# Varying an antibody Fv against HigA

The target was killer suppression protein HigA, from Bacillota.

Target sequence: MVVVGYGNNRTKKLCSDYKQARKLLGDLAAEKLFAALNFIENASTLNDVACFPAYHLHQLLGTQKDHFALDLGRKLGYRMTIKPDPPLSREDNNLDFNSKCSKVKCIIVVEVSNHYE

Starting Fv, with heavy (HC) and light (LC) chains each numbered sequentially: VH: QVQLQQSGPEVVKPGASVKMSCKASGYTFTRHGMHWVRQKPGQGLDWIGYIYSRLDKIDYDEKFKGKATLTSDTSTSTAYMELSSLRSEDTAVYYCARAIEYDGDDLRFDYWGQGTLVTVSS VL: DIVMTQSPDSLAVSLGERVTMNCKSSQSLYVDYYKKNVLAWYQQKPGQSPKLLIYWASTRFSGVPDRFSGSGSGTDFTLTISSVQAEDVAVYYCQQFYDRHTFGGGTKLEIK

The two are predicted to dock like this:
Amino acid sequence: MVVVGYGNNRTKKLCSDYKQARKLLGDLAAEKLFAALNFIENASTLNDVACFPAYHLHQLLGTQKDHFALDLGRKLGYRMTIKPDPPLSREDNNLDFNSKCSKVKCIIVVEVSNHYE
Amino acid sequence: QVQLQQSGPEVVKPGASVKMSCKASGYTFTRHGMHWVRQKPGQGLDWIGYIYSRLDKIDYDEKFKGKATLTSDTSTSTAYMELSSLRSEDTAVYYCARAIEYDGDDLRFDYWGQGTLVTVSS
Amino acid sequence: DIVMTQSPDSLAVSLGERVTMNCKSSQSLYVDYYKKNVLAWYQQKPGQSPKLLIYWASTRFSGVPDRFSGSGSGTDFTLTISSVQAEDVAVYYCQQFYDRHTFGGGTKLEIK
């Protein structure tokens, strides 16, 4: 099972308080957020998330290369940004995508945002 | 039109600090990251770091940690860089550059400031 | 760290000549998720700041003349100017933004 932590109190509150998530994100986005969190918490490794096509899990670029993002519903525009804890080593980061995701059993939620806003 | 207007040249002595500015106009300042790049005389480009003010994200290249400090003022759409403990090898032009996105899907630098020349001399 | 190596360091050509310059990265810049190479080219004319020319290895930025083109994949990239004009006198830099940001050392273009 993947352990889920939170990078700040705002993100923790958003991901822990369904009523607050509905207020801030709207009903559908909050539903998708909590479904994704439940899926991740029941995954054996992050690779289970990588293998679920609807999430479009991918590694970010540039200054956020140590972060991953997944989609929270097709046309909603929200996404969850996460990072492995501990960070992937340089050697593990050179593995193919599914192999590196299989190394990840603990993640930190960095933010939930409307990426296209 | 997008413009990045940087503060004027600085001439300082070794050991001093300088704080330079990059004033943005023509776009929503808080929706883009601001990056800083150093160019020593006759040399190439070195990425220094970035600031994204909407989420208070700041990061630096390792060799500039402790040397550069990035801040911003969203009410004036202005980014700042302070360089401390200046030495002669810090003599360079310092550019600000806008990234087209704040996060990791597309980080090309589409607009650049005119540069701030910092000269460190005895 | 991804090292970007440009060649040649400088070149001089006649007006109207075709010019190529190379950029090599220490590791692949192709990302399957994006179906693209995470590389940009910048032009810096004497006394000016850099300007974006090419991104995603081969896409011209808005307002860039058709004579500029980018190509390559993986670790080897090329900037081509099909018919050099006097205003193309500059230093050209490649940049990766796959993992942090690093620039090549530049290629200086001069007119004979």

None of these binders was made or assayed; their structures and binding effects alike are computed.

## HC CDR3 and the target's Arg79

The first variant combined HC E101M, HC D103K and LC V31I. HC Asp103 had formed a salt bridge with target Arg79 and a hydrogen bond with His115, while HC Glu101 and LC Val31 had only grazed target His115 and Leu61, respectively. Predicted affinity decreased sharply, and the starting design remained the parent. No reliable pose emerged. Lysine facing a positive arginine was a plausible cause, though the changes were not separated.

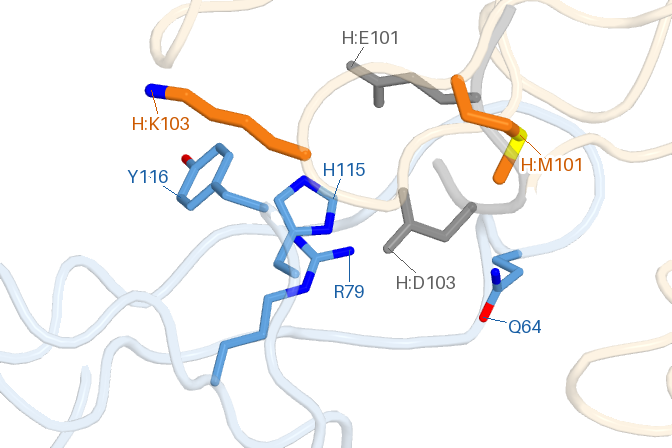
HC D103K and E101M near target Arg79 and His115, with old side chains gray, new ones orange and target residues blue. Throughout, dashed lines are the polar contacts of just the one model drawn; some don't hold up in repeat predictions, and the text doesn't count them.

Next came HC D105L with LC F97L. HC Asp105 had bonded to target His58 and Arg79, and LC Phe97 had shared a backbone hydrogen bond with target Gly62. The pair was computed to be strongly unfavorable and was dropped. The complex could not be modelled with confidence; a greasy leucine among polar partners, or the missing aromatic ring, may have been responsible.

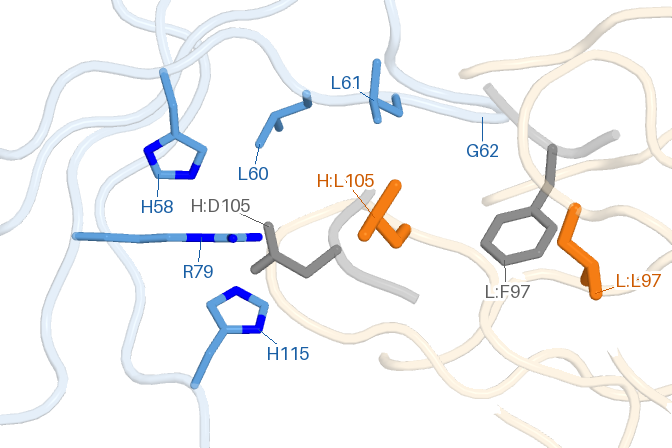
HC D105L and LC F97L with target His58, Gly62 and Arg79.

## HC CDR2 and the CDR3 loops

HC L55G and LC D99R altered two light contacts, HC Leu55 with target Glu111 and LC Asp99 with target Gly62 and Lys65. By the model, this variant was far less likely to bind, so the parent stood. With no dependable structure, any reason is tentative: glycine may have loosened its loop, or arginine may have repelled Lys65.

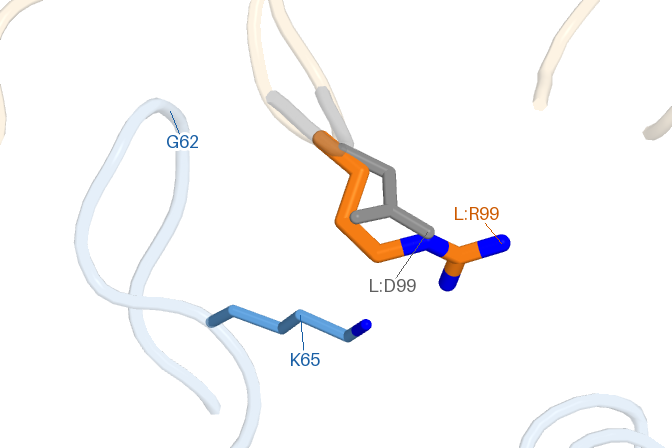
LC D99R beside target Gly62 and Lys65.

HC L55R revisited the leucine near target Glu111, together with HC G104S, at a glycine whose backbone had bonded to that of target Leu61. Predicted affinity decreased, and neither change was kept. HC Arg55 gained a salt bridge to Glu111, but HC Ser104 had no lasting contact. Glycine allows unusual backbone angles, which the lost bond may have required.

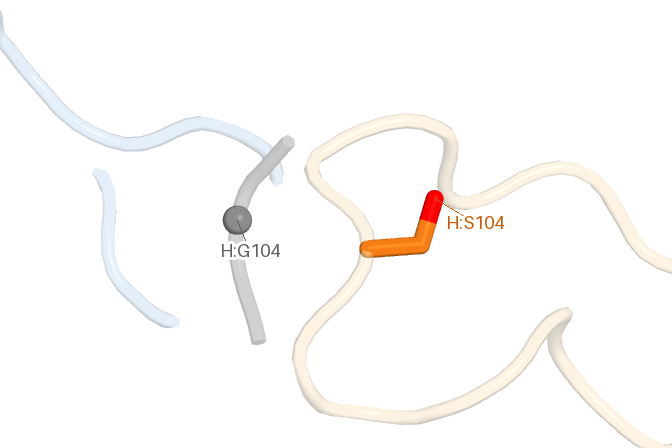
HC G104S, with the parent overlaid on the variant's pose.

HC Y102L was paired with LC Y98N. HC Tyr102 had brushed target Gln64 and Glu111, while LC Tyr98 had rested against target Lys65 and bonded to the Gly62 backbone. This combination was computed to be favorable and became the parent. LC Asn98 kept the Gly62 bond and added hydrogen bonds to Lys65, whereas HC Leu102 just reached target His115. HC Tyr50 also gained a bond to the target's Thr63 backbone, and HC Tyr52 settled against Gln64. An amide suits a lysine neighbor, but either change could have contributed.

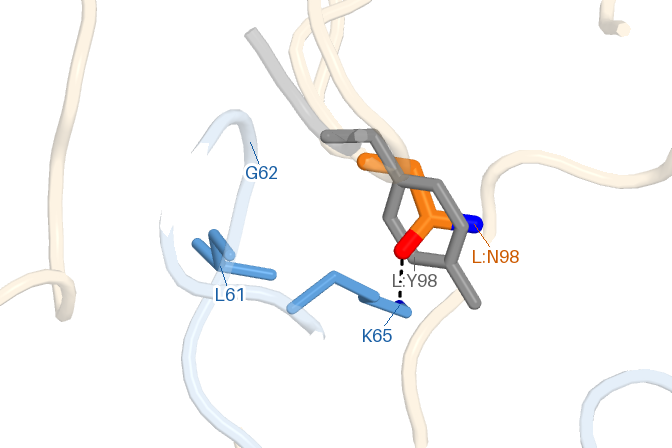
LC Y98N with target Leu61, Gly62 and Lys65.

## HC CDR1 and CDR3

The following variant carried HC R31D and HC D105S. HC Arg31 had lain against target Glu117 and bonded to its backbone; HC Asp105 had engaged target His58 and Arg79. The model judged it less likely to bind, and it was set aside. HC Ser105 bonded to the target's Leu61 backbone instead, HC Asp31 made no stable contact, and the recent gains at HC Tyr50 and Tyr52 disappeared. Repulsion from Glu117 or the lost Arg79 salt bridge could explain the decline.

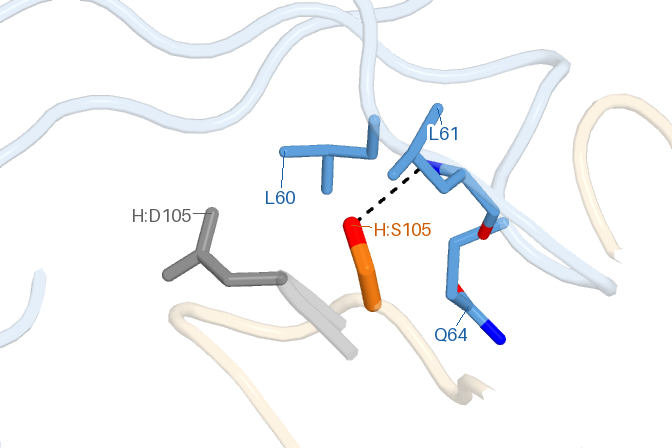
HC D105S near target Leu60, Leu61 and Gln64, with the parent overlaid on the variant's pose.

HC G33I, HC D103E and LC F97Y were then made together. HC Gly33 had lacked a steady partner, HC Asp103 had held target Arg79 and His115, and LC Phe97 had bonded to the target's Gly62 backbone. Predicted affinity increased, and all three were carried forward. HC Ile33 pressed against target Gln64, HC Glu103 kept the salt bridge while reaching target His58, and LC Tyr97 preserved the backbone bond. Nearby, HC Lys57 traded its bond to target Thr63 for Gln64 and His67. Filling space beside Gln64 and lengthening the acid may both have helped.

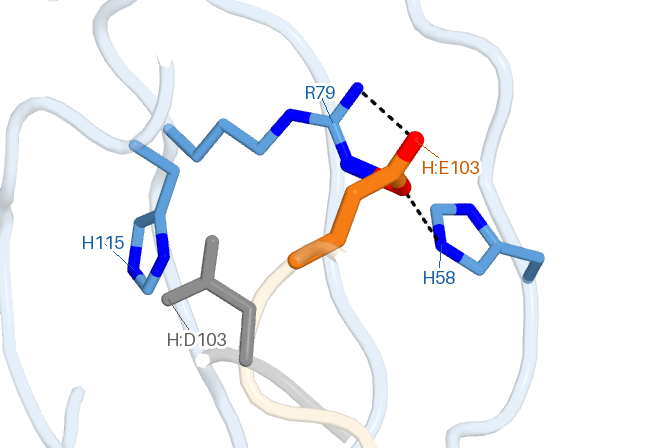
HC D103E among target His58, Arg79 and His115.

## Around the target's Leu61 to Lys65 loop

HC D106N and LC D99N each turned an acid into an amide. HC Asp106 had contacted target Gly62 and hydrogen-bonded to Thr63, and LC Asp99 had leaned on target Lys65. A large decrease in predicted affinity followed, leaving the parent in place. No trustworthy pose was found, suggesting that at least one of these charges helped seat the target loop.

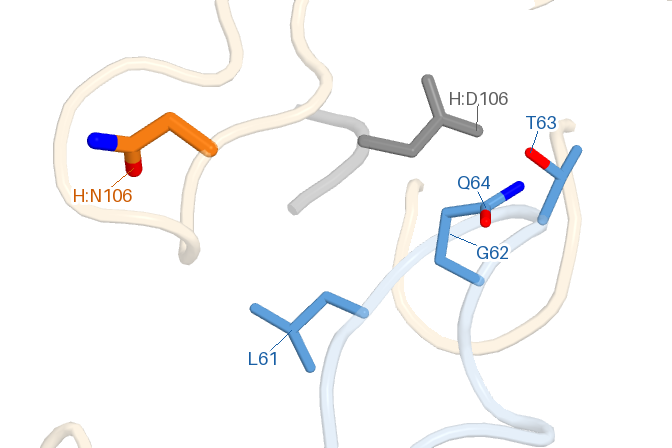
HC D106N overlaid on the parent's pose, near target Gly62 and Thr63.

Another variant joined HC R54L to LC Y97L. HC Arg54 had made a salt bridge with target Glu111, and LC Tyr97 a backbone bond with target Gly62. The result was computed to be unfavorable and was discarded. The backbone bond survived, but HC Leu54 scarcely reached Glu111, and some packing against target Gln64 and Gly62 was lost. The broken salt bridge was a likely cost, perhaps alongside the missing ring.

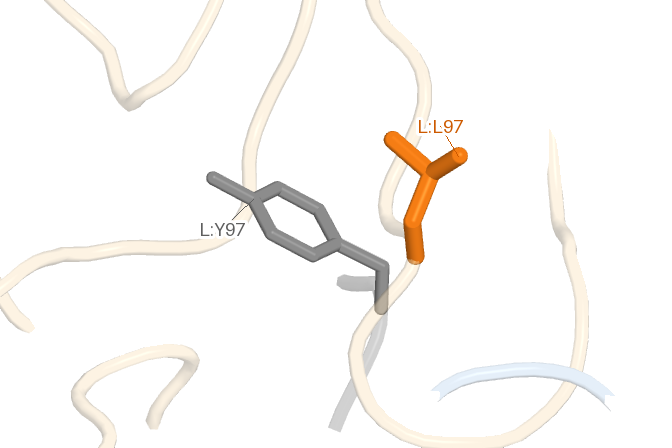
The side chains exchanged in LC Y97L.

HC Y52F removed the hydroxyl from a ring that had rested on target Gln64. Predicted affinity was essentially unchanged, and the parent kept its tyrosine. Phenylalanine made the same contact, so the hydroxyl apparently mattered little.

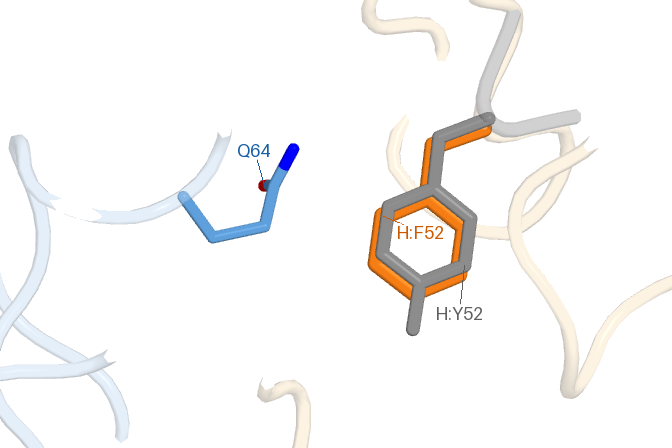
HC Y52F beside target Gln64.

HC D106E, LC Y33T and LC W56V changed residues that had touched target Gly62 and Thr63, His58, and Leu61, respectively. The variant was much less likely to bind, by the model, and was not retained. HC Glu106 and LC Val56 lost their hold on the target, while LC Thr33 met target Phe97 instead. The longer acid may have fitted poorly at Thr63, but two aromatic rings had also been removed.

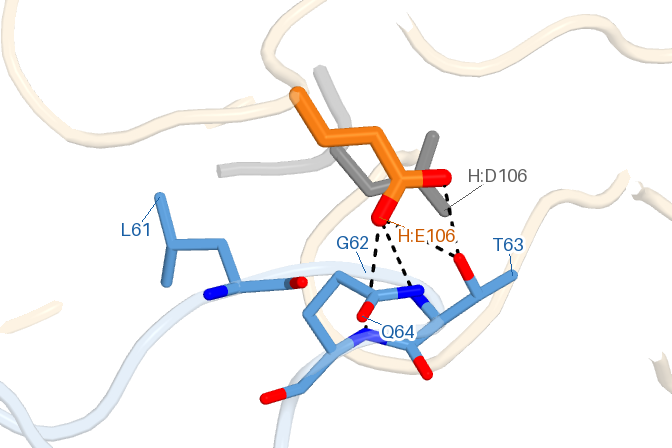
HC D106E with target Leu61 through Gln64.

HC D105S was then tried alone. In this parent, HC Asp105 had lain against target Leu60 and Leu61 and bonded to the Leu61 backbone, without its earlier salt bridge. The change was computed to be favorable and was adopted. Serine kept the Leu61 contacts and LC His101 closed onto target Gly62, although HC Lys57 left target His67. With aspartate no longer paired to target Arg79, a small neutral side chain was probably easier to bury. The earlier decline with serine may therefore have reflected HC R31D or the different parent.

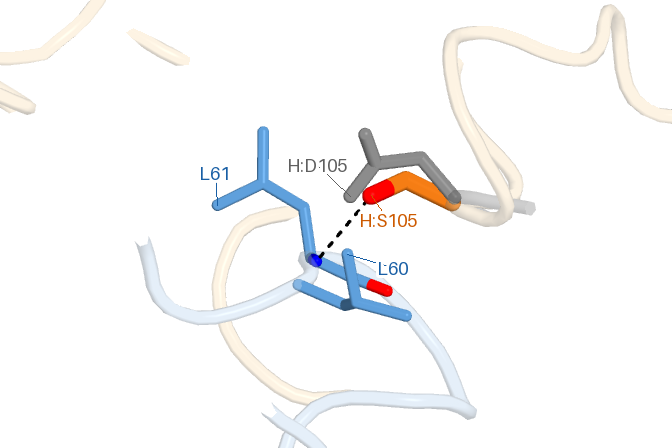
HC D105S against target Leu60 and Leu61.

HC D106N was likewise tried alone, at the aspartate that had held target Gly62 and Thr63. Predicted affinity decreased steeply, so aspartate stayed. Asparagine still hydrogen-bonded to Thr63, though packing against Gly62 was lost, as was that of LC Tyr33 against target His56. These modest shifts hardly explain so large an effect; a charged carboxylate may accept stronger hydrogen bonds here.

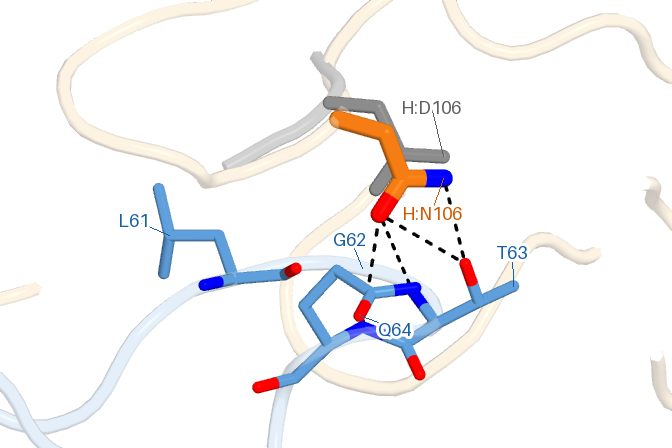
HC D106N beside target Gly62, Thr63 and Gln64.

## The flanks of the loop

HC E101M and LC V38A replaced residues that had only skimmed target Arg79 and Leu61, respectively. The model found this variant more likely to bind, making it the parent. Neither new residue touched the target steadily, but LC Trp56 gained packing against Leu61. The benefit was probably indirect and could not be assigned to either change.

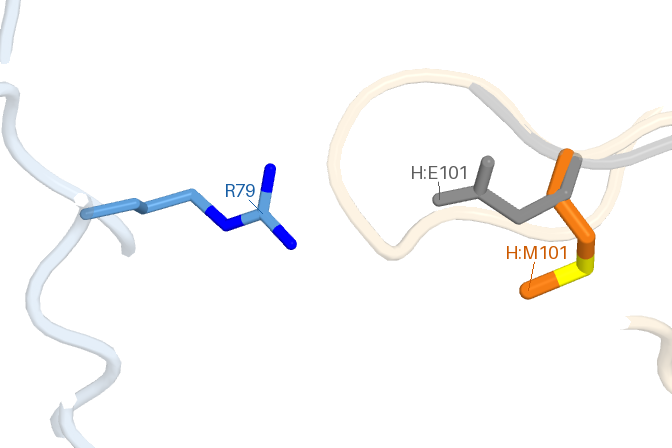
HC E101M near target Arg79.

HC I33G came with HC E103K. HC Ile33 had sat against target Gln64, while HC Glu103 by now had only faint contacts with target His58, Leu60 and Arg79. Together they were computed to be unfavorable, and the parent was retained. Glycine gave up Gln64, while lysine lay against target Arg79 and Tyr116, with a backbone hydrogen bond to Arg79. Lost packing and neighboring positive charges may have outweighed those new contacts.

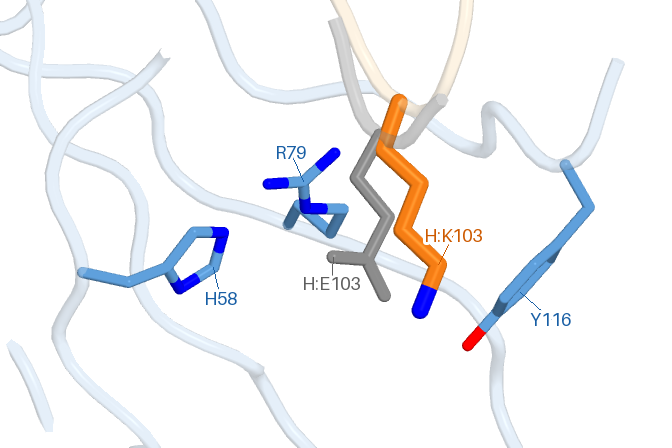
HC E103K with target His58, Arg79 and Tyr116.

LC N98T replaced the asparagine that had hydrogen-bonded to target Gly62 and Lys65. Predicted affinity held about level, and asparagine was kept. Threonine retained only the Gly62 backbone bond, LC Trp56 slipped off target Leu61, and HC Arg54 approached the like-charged target Arg79. A new salt bridge from LC Asp99 to Lys65 may have compensated.

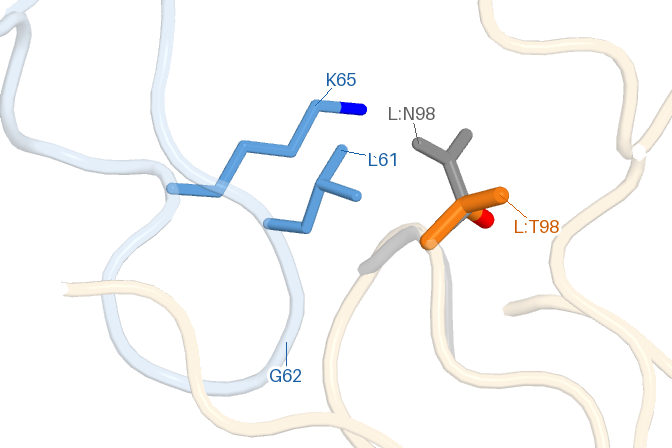
LC N98T near target Leu61, Gly62 and Lys65.

## The whole interface

The best design carried HC G33I, E101M, Y102L, D103E and D105S, with LC V38A, F97Y and Y98N. Its interface was confidently modelled, and its predicted affinity was far above that of the starting Fv.

Final sequence: VH: QVQLQQSGPEVVKPGASVKMSCKASGYTFTRHIMHWVRQKPGQGLDWIGYIYSRLDKIDYDEKFKGKATLTSDTSTSTAYMELSSLRSEDTAVYYCARAIMLEGSDLRFDYWGQGTLVTVSS VL: DIVMTQSPDSLAVSLGERVTMNCKSSQSLYVDYYKKNALAWYQQKPGQSPKLLIYWASTRFSGVPDRFSGSGSGTDFTLTISSVQAEDVAVYYCQQYNDRHTFGGGTKLEIK

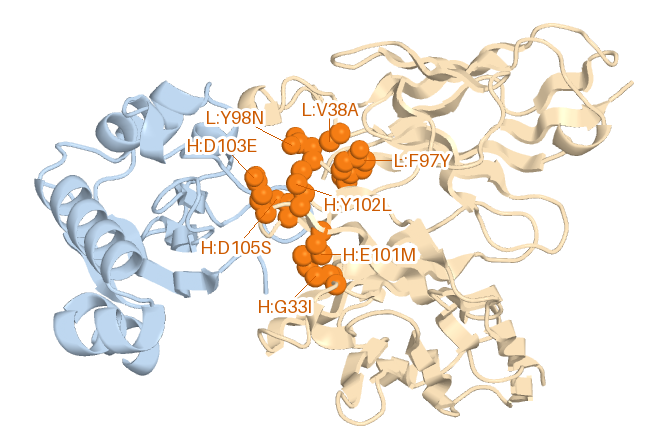
The final complex, with the target pale blue, the binder pale orange and changed side chains as orange spheres.

The predictions favor a binder that grips the target's Leu61 to Lys65 loop. Aspartate at HC 106, bonded to target Thr63, was the clearest requirement, since even asparagine could not replace it. Target Leu61 was surrounded by hydrophobic HC Leu107 and LC Val31, Tyr34 and Trp56, with the small, neutral HC Ser105 bonded to its backbone. Target Gly62 was held by the backbones of LC 97, 98 and 100.

Around that core, the predictions lean toward isoleucine at HC 33 and an aromatic ring at HC 52 against target Gln64, a polar residue at LC 98 near Lys65, arginine at HC 54 facing Glu111, and an acid at HC 103 near Arg79. They argue against adding positive charge near target Arg79 or Lys65, replacing HC Gly104, or removing the rings at LC 33, 56 and 97, although those warnings rest on variants with several changes.